Mutations in a nanobody directed at a PilZ domain-containing protein

The starting design is a 116-residue nanobody (VHH) modelled against a PilZ domain-containing protein from Gammaproteobacteria. All structures here, and every gain or loss in binding, are computed estimates rather than measurements.

Target: MEHRFGRRHDVQLTTRIHLDQSRPLVAFTRNISRHGLNLPLTHPDLEPHRMVEVTISDPGEEHHWRTRALVIHSSERKGTGLVLAKDLPEDFYRDVTGFGRRLQG

Starting design: EVQLVESGGGQVETGGSLRLSCQASGSVSSIKLMAWFRQRPGKEREFVATILISSGSTTYGSSVKGRFTISRDNAKSTVYLQMNSLKPEDTAVYYCYAYGEDSQSWGQGTQVTVSS

Numbering is sequential along each chain. The binder sits with framework residues F37, F47 and W106 against a largely hydrophobic patch around target L70 and V83. CDR2 meets target H49, while CDR1 L33 and CDR3 Y99 pack on target I72. Each mutant derives from, and is compared with, the working design, the best so far. Mutations are always in the binder.

1. Y99I, D102Q, S103L and Q104V alter CDR3. Y99 packs on target I72 and H73, hydrogen-bonding to the latter; the others make little or no contact. Predicted verdict: an impaired binder. No reliable pose emerges. Isoleucine cannot keep the side-chain hydrogen bond, which may contribute.

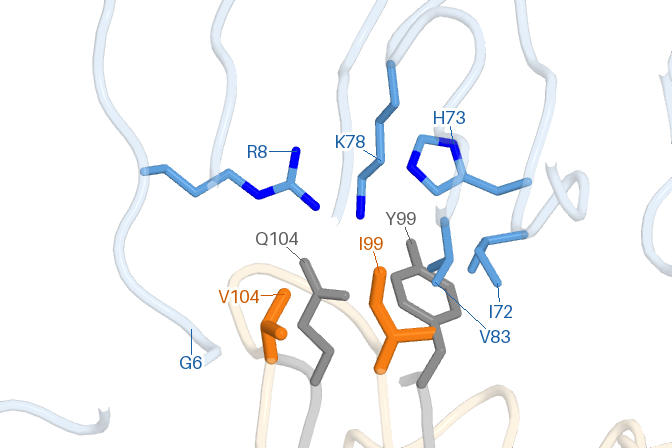
Y99I and Q104V with target R8, I72 and H73, showing old side chains in gray, new ones in orange and target residues in blue. Each close-up shows one of several predicted models, with close polar atoms joined by dashes; only those that persist from model to model count as bonds in the text.

2. L33H, T59A, D102V and Q104Y span all three CDRs. L33 packs on target H49 and I72, T59 hydrogen-bonds to target H49, and D102 and Q104 only graze the surface. Modelling suggests better binding, and this becomes the working design. The pose shifts: V102 and Y104 pair backbone to backbone with target R8 and G6, and the tyrosine packs on target F5, G6, S33 and H35. Binder H33 bonds to the target I72 backbone, and framework R45 to those of target L84 and A85. These additions plausibly outweigh reduced CDR2 contact with target H49.

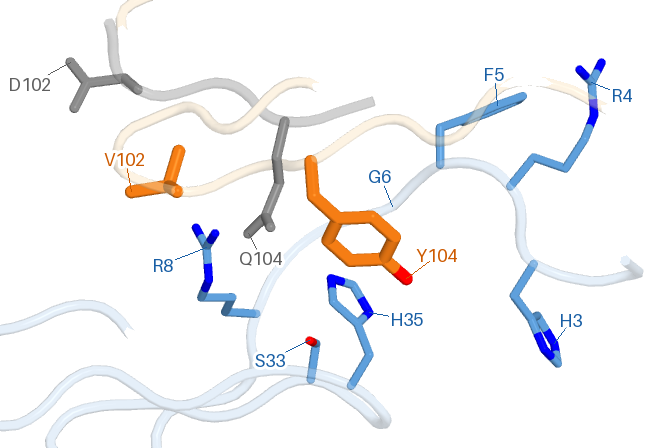
Q104Y and D102V with target F5, G6, R8, S33 and H35.

3. L52V shortens a CDR2 residue that now just brushes target H49. Y99E replaces the ring lying on target R8, I72 and H73. Affinity is predicted to rise, and both mutations are kept. E99 retains the hydrogen bond to target H73, and the S103 backbone gains one to target R8. An acid may suit the neighbourhood of this arginine, although L52V could also contribute.

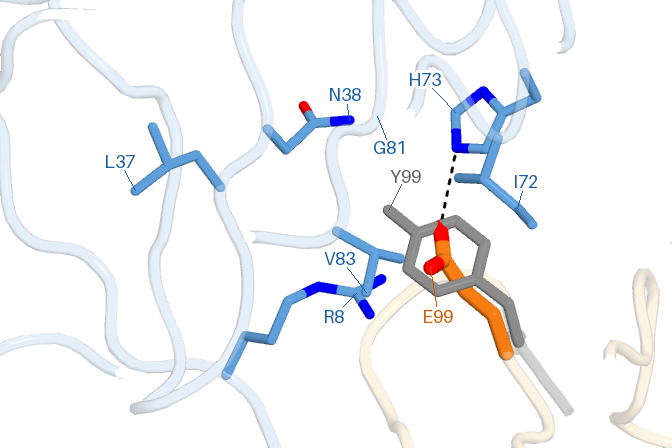
Y99E with target R8, I72 and H73.

4. E99V and Y104F change the hydrogen-bond partner of target H73 and the ring spread across target R4 to R8 and S33. Predicted verdict: a severely impaired binder. The complex cannot be modelled with confidence. Both mutations remove polar groups, so the loss cannot be assigned to the tyrosine hydroxyl or the carboxylate alone.

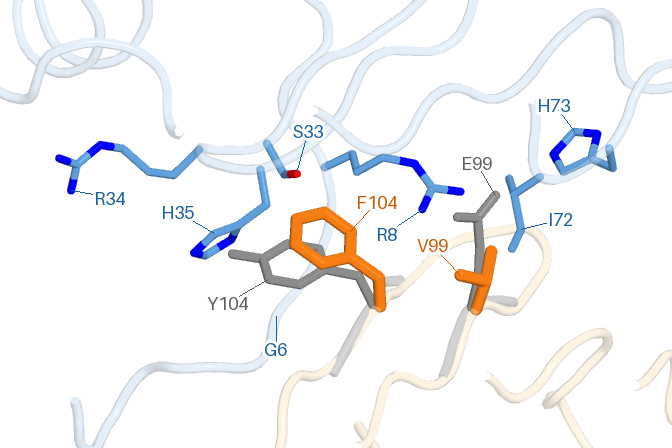
Y104F and E99V laid onto the earlier design's pose, with target R8, S33 and H73.

5. A59L, Y97Q, V102P and Y104H replace residues packing on target H49, V83, R7 and the R4 to R8 stretch, respectively. Modelling suggests much poorer binding. No dependable pose is found. One possible cause is that proline lacks the amide hydrogen used in backbone pairing, and position 102 pairs with target R8.

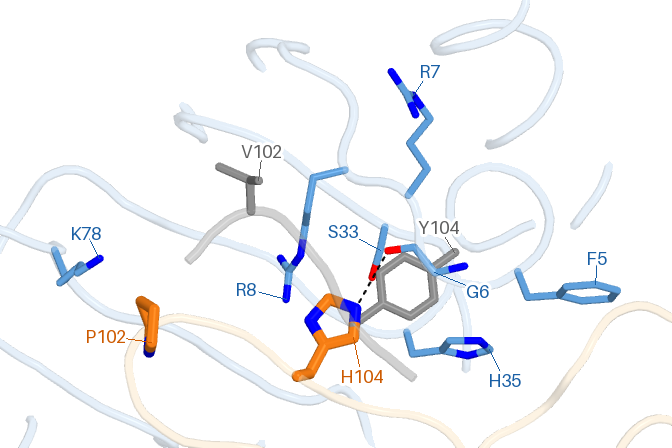
Y104H and V102P with target G6, R7 and R8.

6. S103A and Y104D alter a residue whose backbone bonds to target R8 and the neighbouring tyrosine. Predicted affinity falls below that of the working design. D104 keeps the backbone bond to target G6, hydrogen-bonds to target S33 and touches target H35, but the ring's broad packing disappears. Positions 101 and 103 also lose their bonds to target R8. A small acid seems unable to replace the aromatic surface.

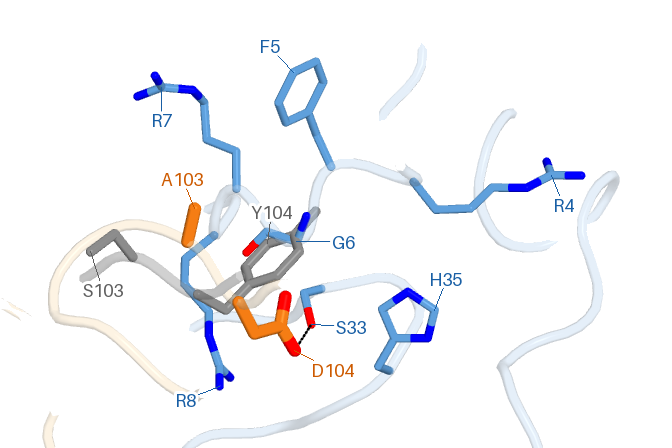
Y104D and S103A with target G6, R8, S33 and H35.

7. Y97V, E99Q, E101A and Y104W all lie in CDR3. Y97 packs on target V83, E99 bonds to target H73, E101 forms a salt bridge with target R77, and Y104 covers the segment around target G6. Predicted verdict: a greatly impaired binder. The pose is uncertain. Removing two acids beside a basic surface may be costly, as may resizing two rings.

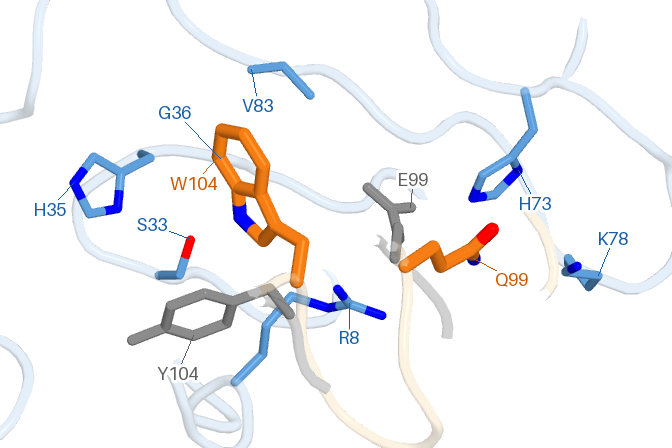
Y104W and E99Q laid onto the earlier design's pose, with target R8, H35 and H73.

8. G100F and E101K change a glycine grazing target R8 and the glutamate that engages target R8 and R77. Modelling suggests poorer binding. Neither new residue holds a steady contact, and E99 loses its bond to target H73. The lysine may be repelled by the arginines, and losing glycine may restrict the loop.

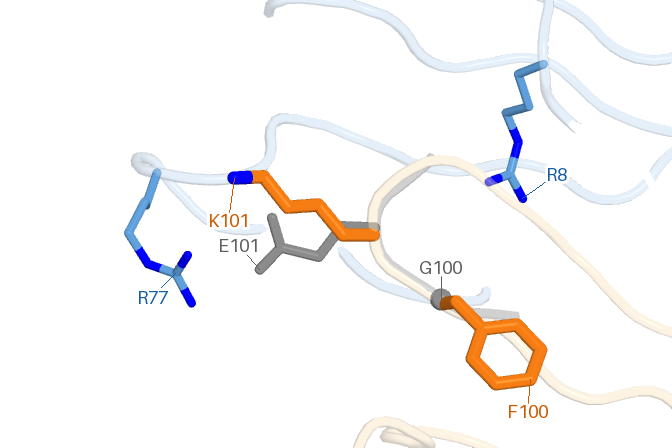
E101K and G100F with target R8 and R77.

9. K32E reverses a CDR1 charge at the edge of target K78, and S103N changes a residue bonded through its backbone to target R8. Affinity is expected to rise, and the pair enters the working design. E32 forms a salt bridge with target K78, plausibly turning repulsion into attraction. N103 makes only glancing contacts, while Y97 gains packing on target I72.

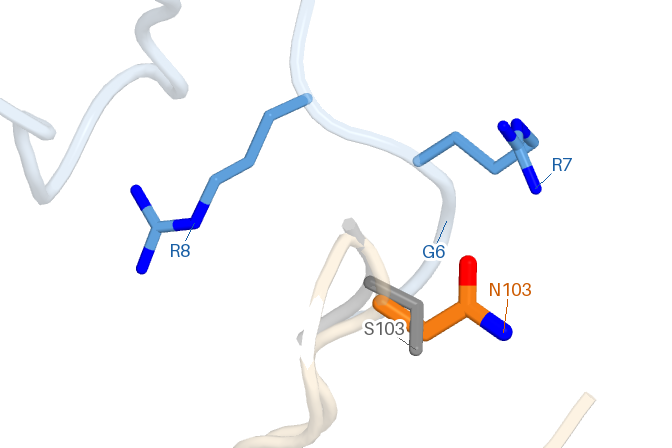
S103N with target G6, R7 and R8.

10. I53E in CDR2 and G100I in CDR3 replace residues with no steady target contact. Predicted verdict: an impaired binder. Both positions remain off the target; Y97 loses target I72, although nearby residues gain contacts. The contacts give no clear explanation, but a branched residue in place of glycine could strain CDR3.

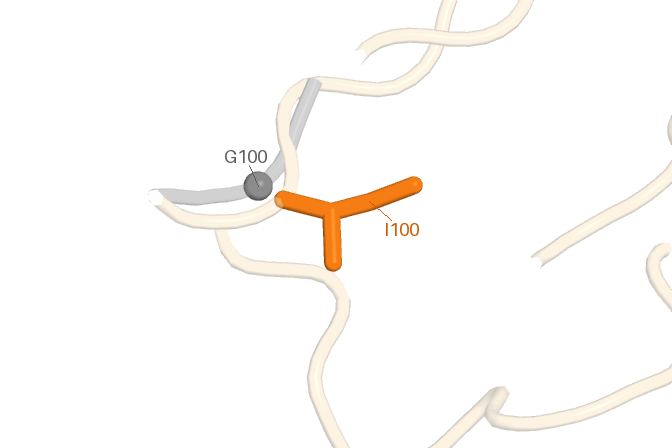
G100I, with no target residue close enough to be drawn.

11. Y97F removes the hydroxyl from a ring packing on target I72 and V83, and S105A removes one near target R4 and F5. Modelling suggests weaker binding. F97 keeps only target V83, and binder Q108 loses its packing on target R4. The tyrosine hydroxyl may help seat the ring, though its effect is not isolated.

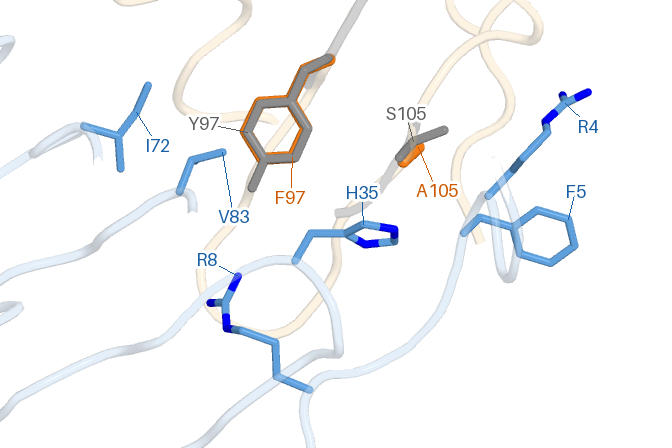
Y97F and S105A with target R4, F5, I72 and V83.

12. H33S, E99Y, Y104Q and S105D alter CDR1 and CDR3. H33 packs on target I72 and H73, E99 now forms a salt bridge with target R8, Y104 lies along the target's N-terminal segment, and S105 skims it. Predicted affinity sinks far below that of the working design. Y99 packs extensively and bonds to target N38 and H73, but Q104 and D105 make no steady contact and V102 loses its backbone pairing. Release of the N-terminal segment probably outweighs the added packing.

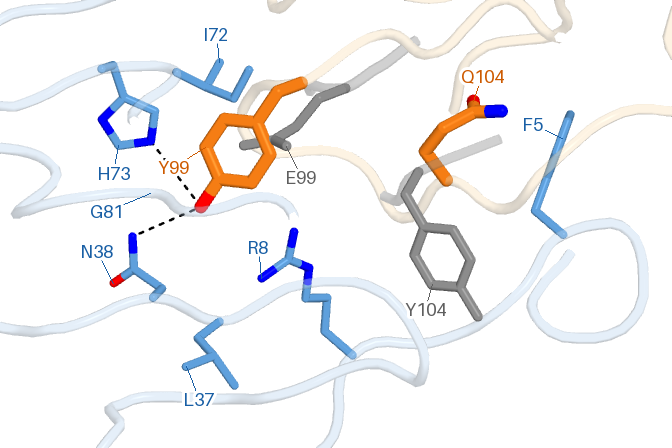
Y104Q and E99Y with target F5, R8, N38 and H73.

13. T50N, V52Y and A59H enlarge CDR2 residues at or near target H49, and Y97K replaces the ring on target I72 and V83. Predicted verdict: a severely impaired binder. No trustworthy pose results. Crowding around the histidine and a charge on the hydrophobic patch are both plausible causes.

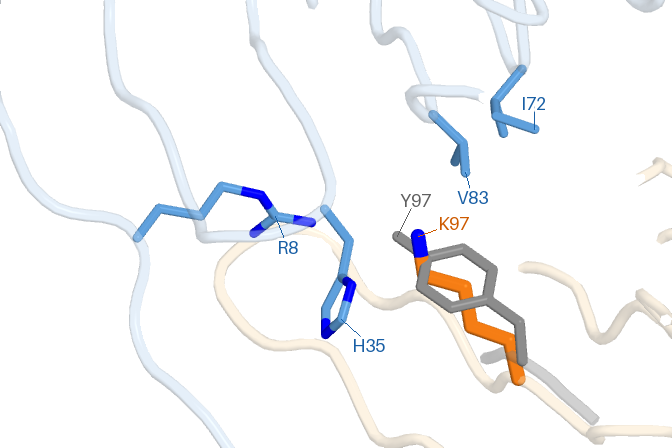
Y97K with target H35, I72 and V83.

14. S30N and M34H in CDR1 accompany I53E and T58G in CDR2; none of these positions steadily touches the target. Modelling suggests better binding, and all four are carried forward. They remain out of contact, but binder H33 gains a hydrogen bond to target K78, and N103 one to the target G6 backbone. The effect is presumably indirect. I53E also appears in mutant 10, so its own contribution is unclear.

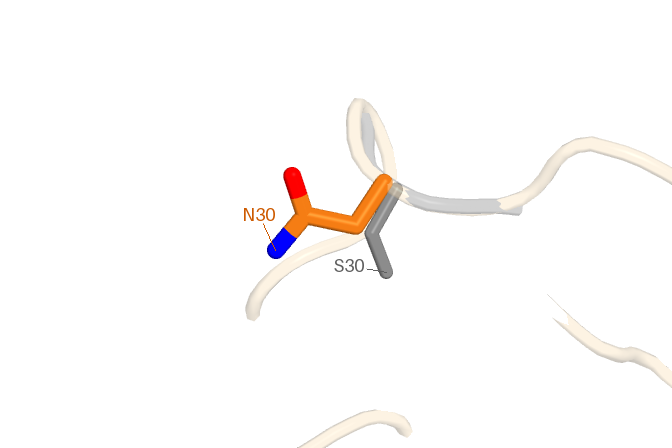
S30N, with no target residue close enough to be drawn.

15. H33L, A59T and V102D restore starting residues, alongside N103G. H33 engages target I72, H73 and K78, A59 packs on target H49, and V102 and N103 bond to the target backbone at R8 and G6. Affinity is predicted to drop sharply. T59 regains its hydrogen bond to target H49, but L33 retains only target I72, and positions 101 to 103 lose their hydrogen bonds. The recovered CDR2 bond apparently cannot compensate.

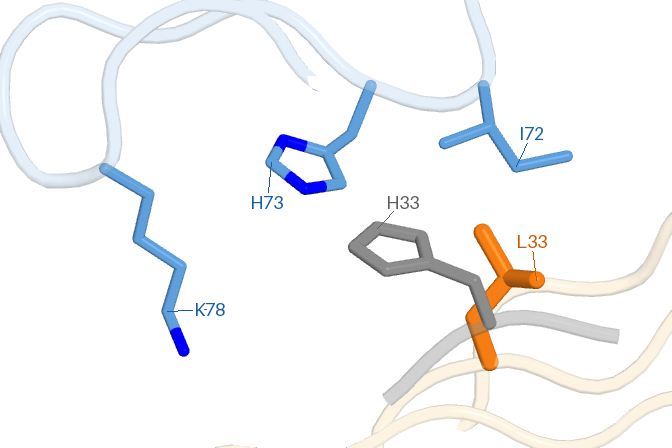
H33L with target I72, H73 and K78.

16. H33F, V102D, N103A and Y104D replace the CDR1 histidine beside target H73 and K78 and three consecutive residues bonded to target G6 or R8. Predicted verdict: a greatly impaired binder. No pose can be assigned reliably. As in mutants 6 and 15, aspartate at 104 or 102 may loosen the grip on the N-terminal segment.

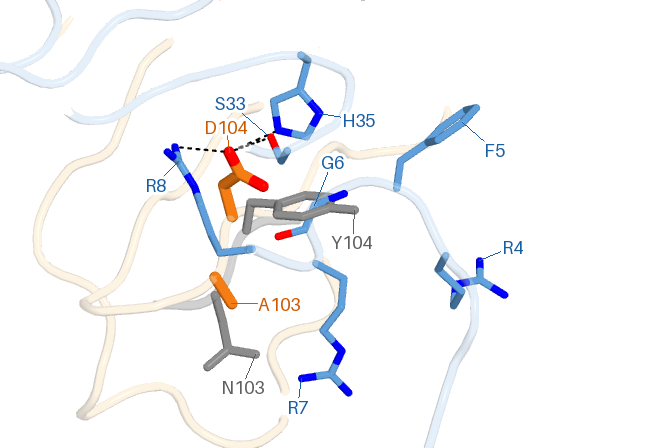
Y104D and N103A with target G6, R7, R8 and S33.

The best design overall is mutant 14, which accumulates the mutations of mutants 2, 3, 9 and 14. It has a confidently modelled interface and is predicted to bind far better than the starting design.

Final design: EVQLVESGGGQVETGGSLRLSCQASGSVSNIEHHAWFRQRPGKEREFVATIVESSGSGAYGSSVKGRFTISRDNAKSTVYLQMNSLKPEDTAVYYCYAEGEVNYSWGQGTQVTVSS

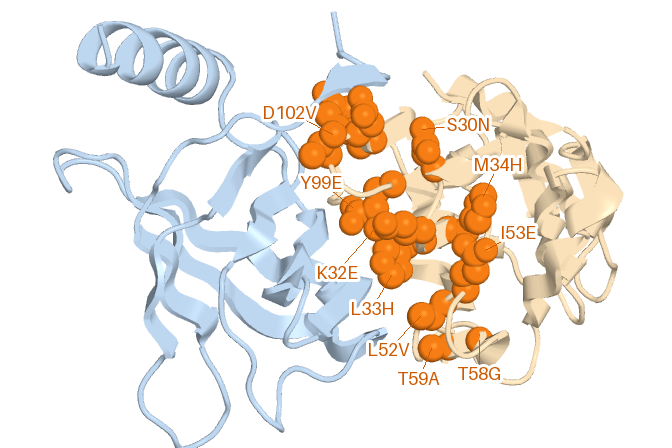
The final complex, with the target in pale blue, the binder in pale orange and side chains differing from the start as orange spheres.

The predictions favor a CDR3 that pairs backbone to backbone with target R4 to R8, with valine at 102 and tyrosine at 104 supplying packing. They also favor tyrosine at 97 over target H35, I72 and V83, beside framework aromatics F37, F47 and W106 on the hydrophobic patch. Basic target residues suit acidic partners: binder E32 meets K78, E99 meets R8, and E44 meets R68 and K86. Histidine at binder position 33 combines packing with hydrogen bonding, and small residues at 50, 52 and 59 accommodate target H49.

The changes to avoid appear to be replacing Y97 or Y104, removing the CDR3 acids at 99 and 101, adding bulk at G100, and placing proline or aspartate at 102. Because every mutant combines several mutations, these preferences are inferred from combinations.